A nanobody against a DUF6471 protein from Aliarcobacter skirrowii

A leucine on one of the target's helices lay at the heart of this site, with greasy neighbours beside it and a glutamine and a glutamate close by. The target was a DUF6471 domain-containing protein from Aliarcobacter skirrowii, and the binder was a nanobody. All structures and outcomes here came from computer prediction, not measurement, and real binding may differ.

Target sequence: MIIYDTLPRNIVKSNMKLRGISSKQMVELLKLKGIEMDVKSFNNKMYRGSFSAVFFIKCLKAMNVKSIELDIFDEESFV

Starting nanobody: DVQLVESGGGLVQPGGSLRLSCAASESIVSKNDMAWYRQGPGEQRELVAVILTNGFTNYADSVKGRFTISRDNAKNMVYLLMSNLRPEDTAVYYCNRPGKEPWGQGTQVTVSS

The predicted pose of the binder on its target:
Amino acid sequence: MIIYDTLPRNIVKSNMKLRGISSKQMVELLKLKGIEMDVKSFNNKMYRGSFSAVFFIKCLKAMNVKSIELDIFDEESFV
Amino acid sequence: DVQLVESGGGLVQPGGSLRLSCAASESIVSKNDMAWYRQGPGEQRELVAVILTNGFTNYADSVKGRFTISRDNAKNMVYLLMSNLRPEDTAVYYCNRPGKEPWGQGTQVTVSS
Repeated sequence: MIIYDTLPRNIVKSNMKLRGISSKQMVELLKLKGIEMDVKSFNNKMYRGSFSAVFFIKCLKAMNVKSIELDIFDEESFV
Repeated sequence: DVQLVESGGGLVQPGGSLRLSCAASESIVSKNDMAWYRQGPGEQRELVAVILTNGFTNYADSVKGRFTISRDNAKNMVYLLMSNLRPEDTAVYYCNRPGKEPWGQGTQVTVSS
């Protein structure tokens, strides 16, 4: 239960770190996917994890993430 | 002062190619994320492509696979290579730093038979 609550934001944040993309830059990229927001709003969404599946997918597409492997985020890998 | 001068637009047939250029004031291109925008008749200006300071690029879905953004930091230039052009790509094209003023005058691209 708790793992699923944090998994979407952890996937977004880890992909940003891997690509060296800041929250400010992420907001710029999200505009390409039709999402207008400021950096504070983006950071709040990442802090609270309260965002839609559509928003999640657009974040991944904005970073050109082609696939995610859910197995690398299972509890056994991070315990 | 920030100056942005777009060039390379023109009249082209569908399926054709153009390369747009953006000449910017010294150091603007190397120190900023840069983007291309376009504005068609009666439309709002829309974001077309972004190139980040770390070299990462991304595109609006409508142009992905057909347009390529690039930059030359030494020349303070940003480029947009446009291929397989469609009538829907007809617009005035602008370069800028995302969310910043001023804007240049833009360069007109017209795709028509």

Residues are numbered sequentially along each chain, not by an antibody scheme. That leucine, the target's Leu29, met Val50, Leu52 and Phe56 from the binder's CDR2 loop. Each mutant was made from the current lead, initially the starting nanobody, and compared with it.

1. The first mutant had threonine in place of Pro98, a CDR3 residue that rested against the target's Glu28. In the model, this appeared to leave the binder far worse at binding. No reliable bound arrangement emerged. Proline restricts the backbone, so its ring may have held this short loop in shape.

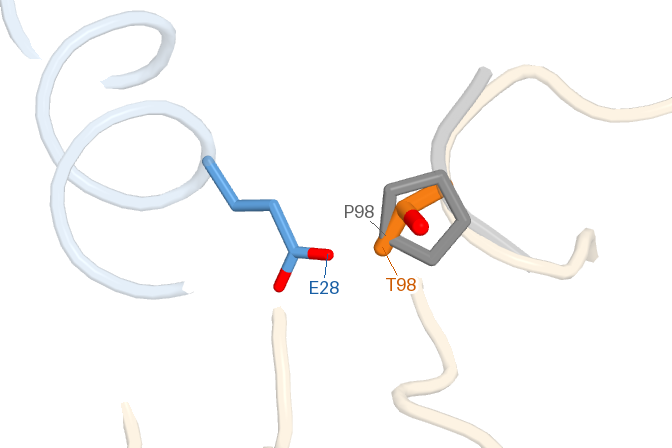
Threonine in place of Pro98 near the target's Glu28, overlaid on the earlier pose, with the old side chain gray, the new one orange and target residues blue. The close-ups each come from a single predicted structure, whose polar contacts are dashed; the text follows the consensus of the predictions, so the two can differ.

2. Leucine in place of Phe56 came with phenylalanine in place of Tyr59, both in CDR2. Phe56 had covered the target's Ile21, Leu29 and Met63, while the Tyr59 backbone hydrogen-bonded to its Lys33. This mutant was predicted to bind far less tightly. Its position on the target was uncertain. Leucine might have underfilled the greasy patch, but the replacements were confounded.

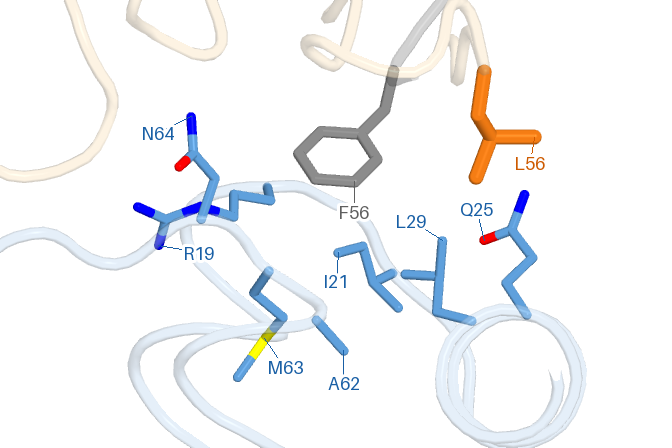
Leucine in place of Phe56, with the target's Ile21, Leu29 and Met63.

3. Serine went in place of Asn58, a CDR2 residue hydrogen-bonded to the backbone of the target's Lys61 and Ala62. The mutant gained predicted affinity and became the current lead. Serine kept only the Ala62 bond, while Phe56 picked up the target's Arg19. The shorter side chain perhaps let the loop settle closer.

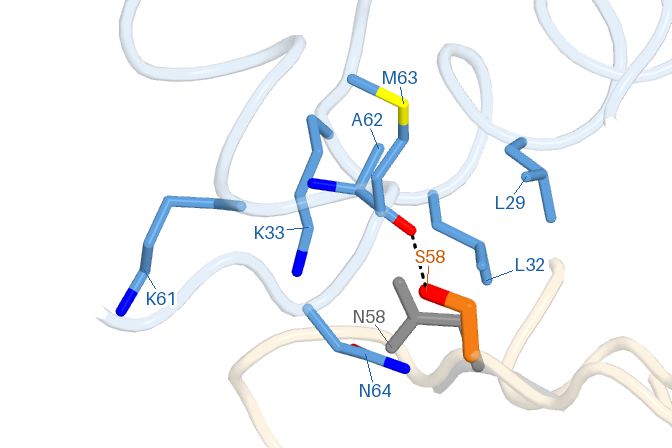
Serine in place of Asn58, with the target's Lys61 and Ala62.

4. Asparagine in place of Leu52 was paired with valine in place of Phe56. Leu52 had touched the target's Gln25 and Leu29, and Phe56 its Arg19, Ile21, Leu29 and Met63. Modelled binding appeared far worse. No convincing complex formed, plausibly because a polar residue and a small one together stripped Leu29 of hydrophobic cover.

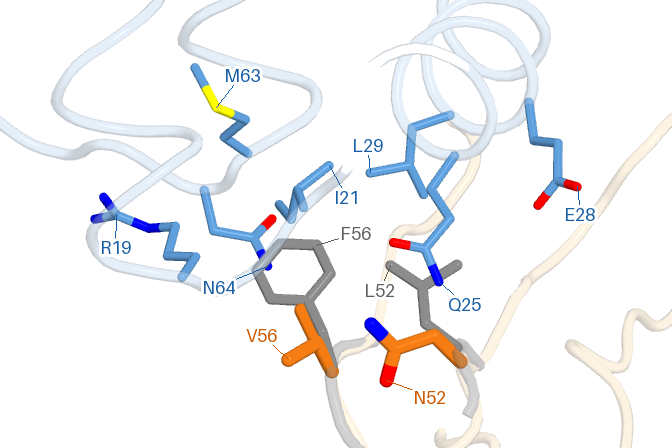
Asparagine in place of Leu52 and valine in place of Phe56, overlaid on the earlier pose near the target's Ile21, Gln25 and Leu29.

5. Leucine in place of Ser58, which bonded to the target's Ala62 backbone, accompanied arginine in place of Pro98, which touched its Glu28. The mutant was expected to bind much less tightly. The model could not place it with confidence. Leucine's side chain cannot hydrogen-bond and arginine lacks proline's rigidity, so either could have been responsible.

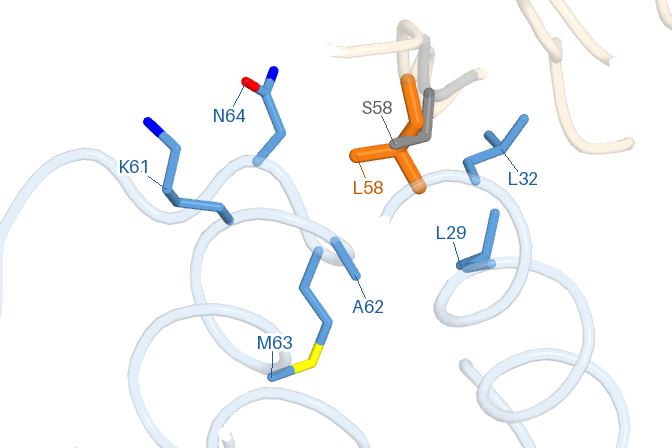
Leucine in place of Ser58, with the target's Lys61, Ala62 and Asn64.

6. This mutant carried arginine in place of Ser30, a CDR1 residue without steady target contact, and asparagine in place of Ser58, the partner of the target's Ala62. It lost a great deal of predicted affinity and had no dependable pose. Since the starting design had docked with Asn58, suspicion fell on Arg30, although the contacts did not explain why.

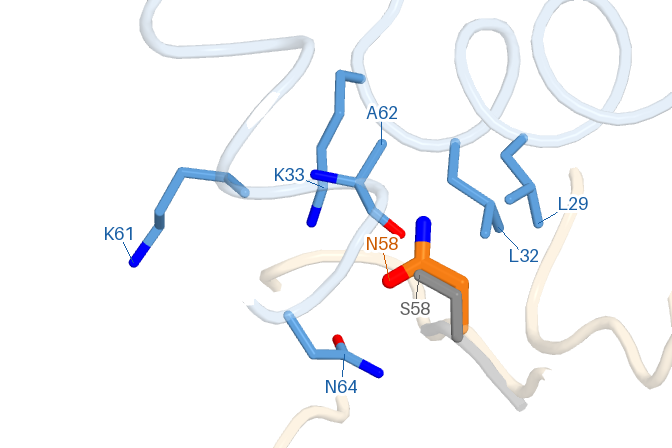
Asparagine in place of Ser58, overlaid on the earlier pose near the target's Lys61 and Ala62.

7. Phenylalanine in place of Tyr59, whose backbone bonded to the target's Lys33, was now tried alone. In the model, it appeared to improve binding, and this mutant became the current lead. The backbone bond persisted, leaving no change in contacts to explain the gain. In hindsight, Leu56 looked the likelier cause of the second mutant's loss.

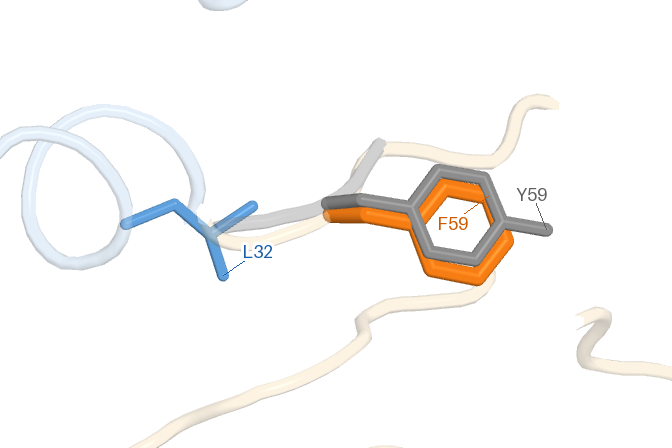
Phenylalanine in place of Tyr59, beside the target's Leu32.

8. Tryptophan in place of Asp33 was combined with arginine in place of Leu52. Asp33, in CDR1, had hydrogen-bonded to the target's Gln25 and lain against the similarly charged Glu28, while Leu52 touched Gln25 and Leu29. The prediction was for far looser binding. No trustworthy complex emerged, perhaps because of crowding, a charge on the greasy patch, or both.

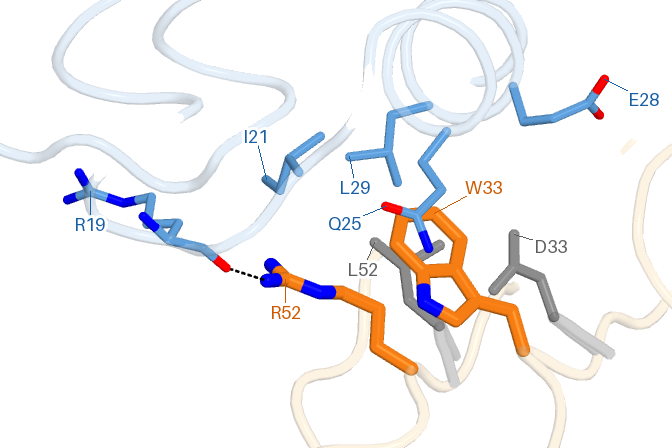
Tryptophan in place of Asp33 and arginine in place of Leu52, with the target's Gln25, Glu28 and Leu29.

9. Isoleucine went in place of Val50, which touched the target's Leu29 and Leu32, and arginine in place of Pro98, which touched its Glu28. Computed affinity fell sharply. Ile50 kept both leucines and reached Glu28, while Asp33 lost contact with that glutamate. Arg98 lay against Glu28 but also approached the target's positive Lys24. Repulsion or a looser loop may have contributed, though isoleucine's share remained unknown.

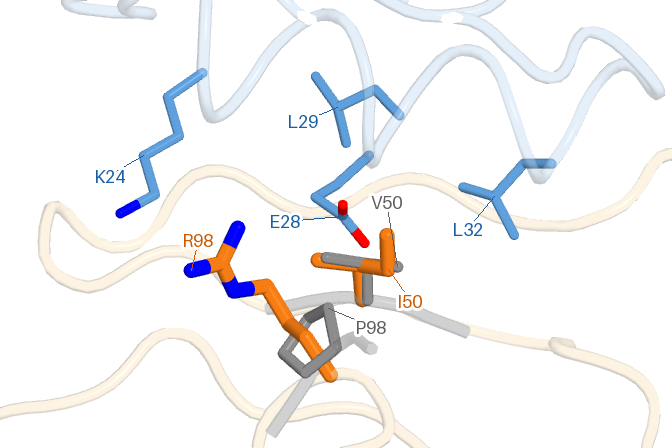
Isoleucine in place of Val50 and arginine in place of Pro98, with the target's Lys24, Glu28, Leu29 and Leu32.

10. Leucine went in place of Met34, a CDR1 residue that made no consistent contact with the target. The replacement appeared to worsen modelled binding. Leucine made no steady contact either. This position usually points into a nanobody's core, so altered internal packing was a possible cause.

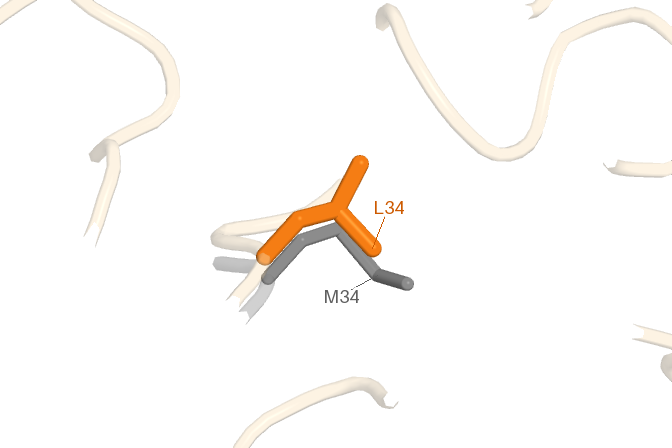
Leucine in place of Met34, with no target residue near enough to draw.

11. Phenylalanine went in place of Leu52, which lay on the target's Gln25 and Leu29. Taken alone, it was predicted to give about as tight a grip as the current lead, which was retained. The ring added the target's Ile21, but Asp33 drew away from Glu28 and the framework's Leu47 from the target's Lys31. Gains and losses may have cancelled.

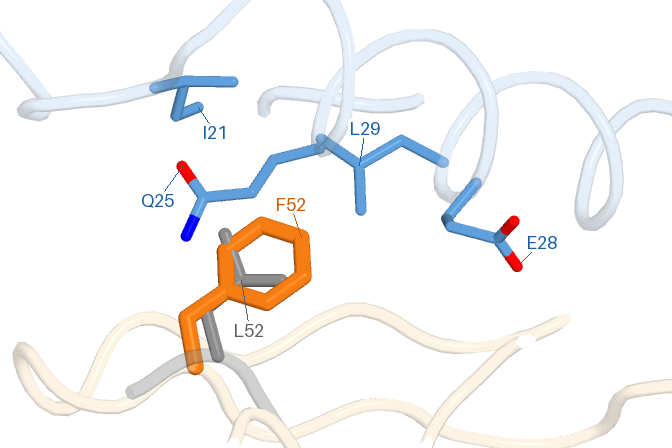
Phenylalanine in place of Leu52, with the target's Ile21, Gln25 and Leu29.

12. Arginine in place of Val50 joined histidine in place of Pro98. The old residues had touched the target's Leu29 and Leu32, and its Glu28, respectively. The mutant lost much of its predicted affinity and found no settled position. Burying a charge against leucines was probably costly, but the proline was gone too.

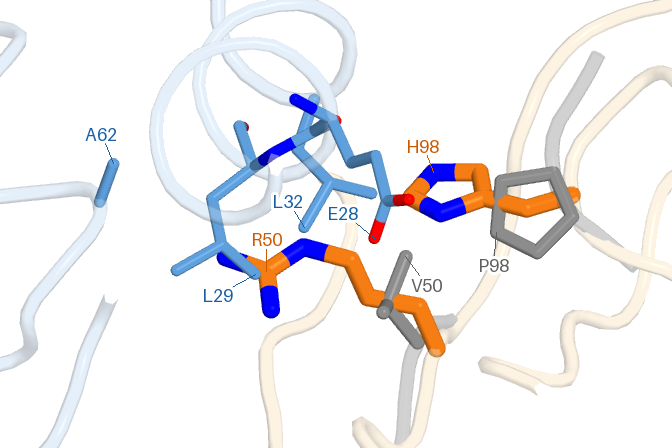
Arginine in place of Val50 and histidine in place of Pro98, overlaid on the earlier pose near the target's Glu28, Leu29 and Leu32.

13. Tyrosine went in place of Asp33, which bonded to the target's Gln25 and abutted its Glu28. In the model, this left the binder far worse at binding. Tyrosine touched both without the hydrogen bond, while Phe56 lost the target's Arg19 and Pro98 lost Glu28. The bulky ring may have wedged the surfaces apart.

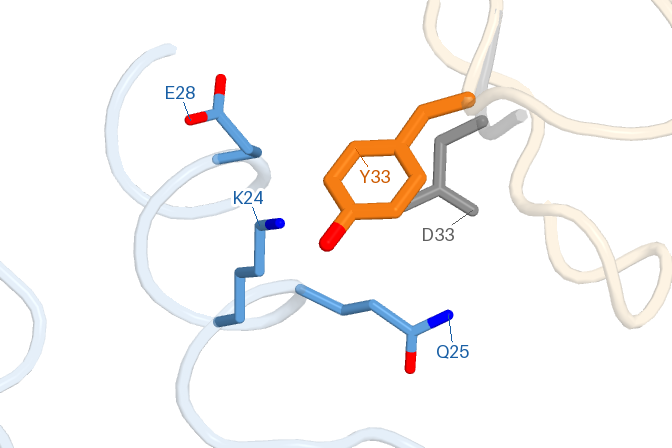
Tyrosine in place of Asp33, with the target's Gln25 and Glu28.

14. Lysine went in place of Pro98, the neighbour of the target's Glu28. This mutant was expected to bind less tightly than the current lead. Lysine touched Glu28 without forming a salt bridge, and Asp33 no longer packed there. Loop shape seemed to matter more than an opposite charge.

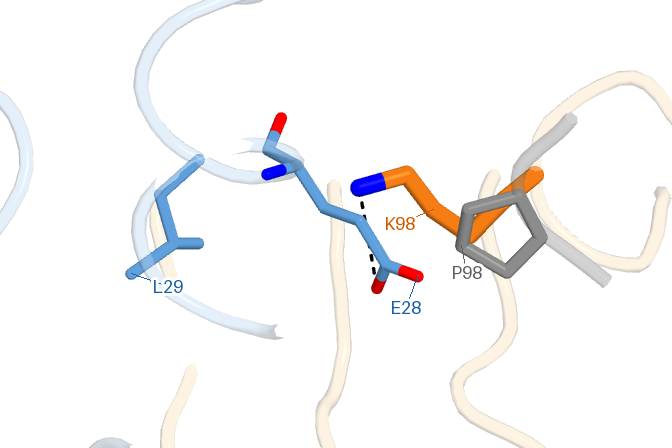
Lysine in place of Pro98, with the target's Glu28 and Leu29.

15. Leucine went in place of Phe59, whose backbone bonded to the target's Lys33. The mutant lost predicted affinity. The bond disappeared, and leucine only grazed the target's Leu32 and Lys33. Since tyrosine and phenylalanine had both supported that bond, an aromatic ring may have helped position the backbone.

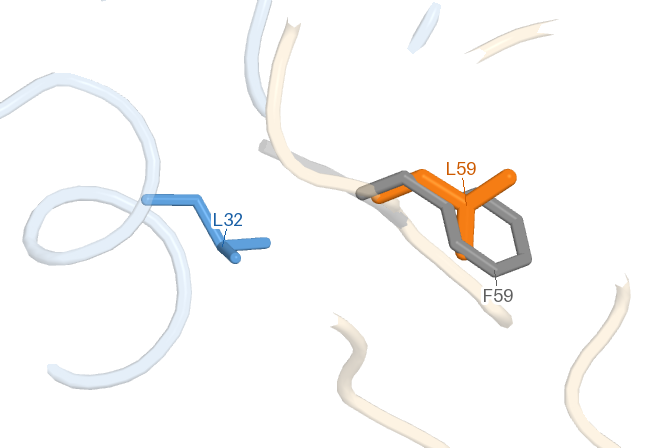
Leucine in place of Phe59, beside the target's Leu32.

16. Serine in place of Asp33 came with asparagine in place of Thr57. Asp33 had contacted the target's Gln25 and Glu28, and the backbone of Thr57, in CDR2, had bonded to its Asn64. Modelled binding appeared better, and both replacements were kept. Ser33 hydrogen-bonded to Glu28, and Asn57 preserved the backbone bond. Leu52 reached the target's Ile21, Thr53 bonded to Gln25, and Ser58 to Asn64. Relief of charge repulsion was a plausible reason, but neither replacement was tested alone.

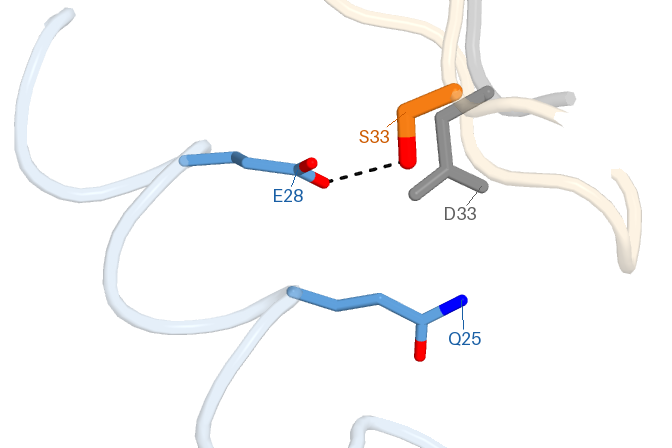
Serine in place of Asp33, with the target's Gln25 and Glu28.

That mutant, carrying Ser33, Asn57, Ser58 and Phe59, was the best overall. It had a confidently modelled interface and was predicted to bind far better than the starting nanobody.

Final nanobody: DVQLVESGGGLVQPGGSLRLSCAASESIVSKNSMAWYRQGPGEQRELVAVILTNGFNSFADSVKGRFTISRDNAKNMVYLLMSNLRPEDTAVYYCNRPGKEPWGQGTQVTVSS

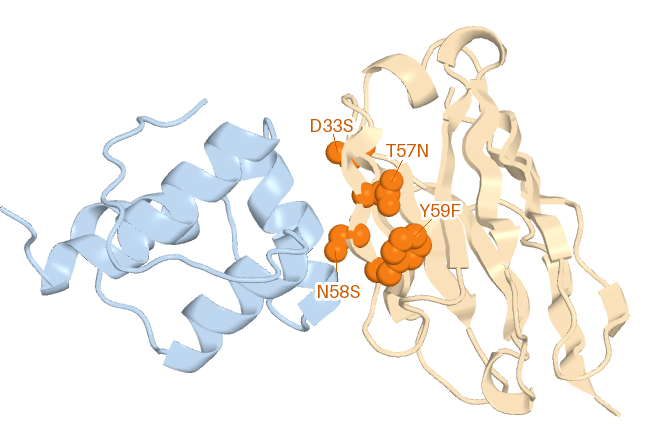
The final complex, with the target pale blue, the binder pale orange and side chains that differ from the start as orange spheres.

The predictions favored hydrophobic cover for the target's Ile21, Leu29, Leu32 and Met63, supplied by the binder's Leu47, Val50, Phe56 and a leucine or phenylalanine at position 52. Around that core they favored small polar side chains, with Ser58 facing the target's Ala62 and Asn64 and, less certainly, Ser33 facing its Glu28. The binder's Thr53, Asn54 and Asp61, never varied, added polar links to the target's Gln25, its Arg19 and Gly20 backbone, and its Lys33, respectively. Phe59, Met34 and Pro98 seemed worth keeping, perhaps for shaping the binder.

The predictions argued against bulk at binder position 33, losing the ring at 59, and each replacement tried for Pro98. Arginine at 30, arginine at 50, polar or charged residues at 52 and smaller ones at 56 also fared poorly, though only in paired replacements.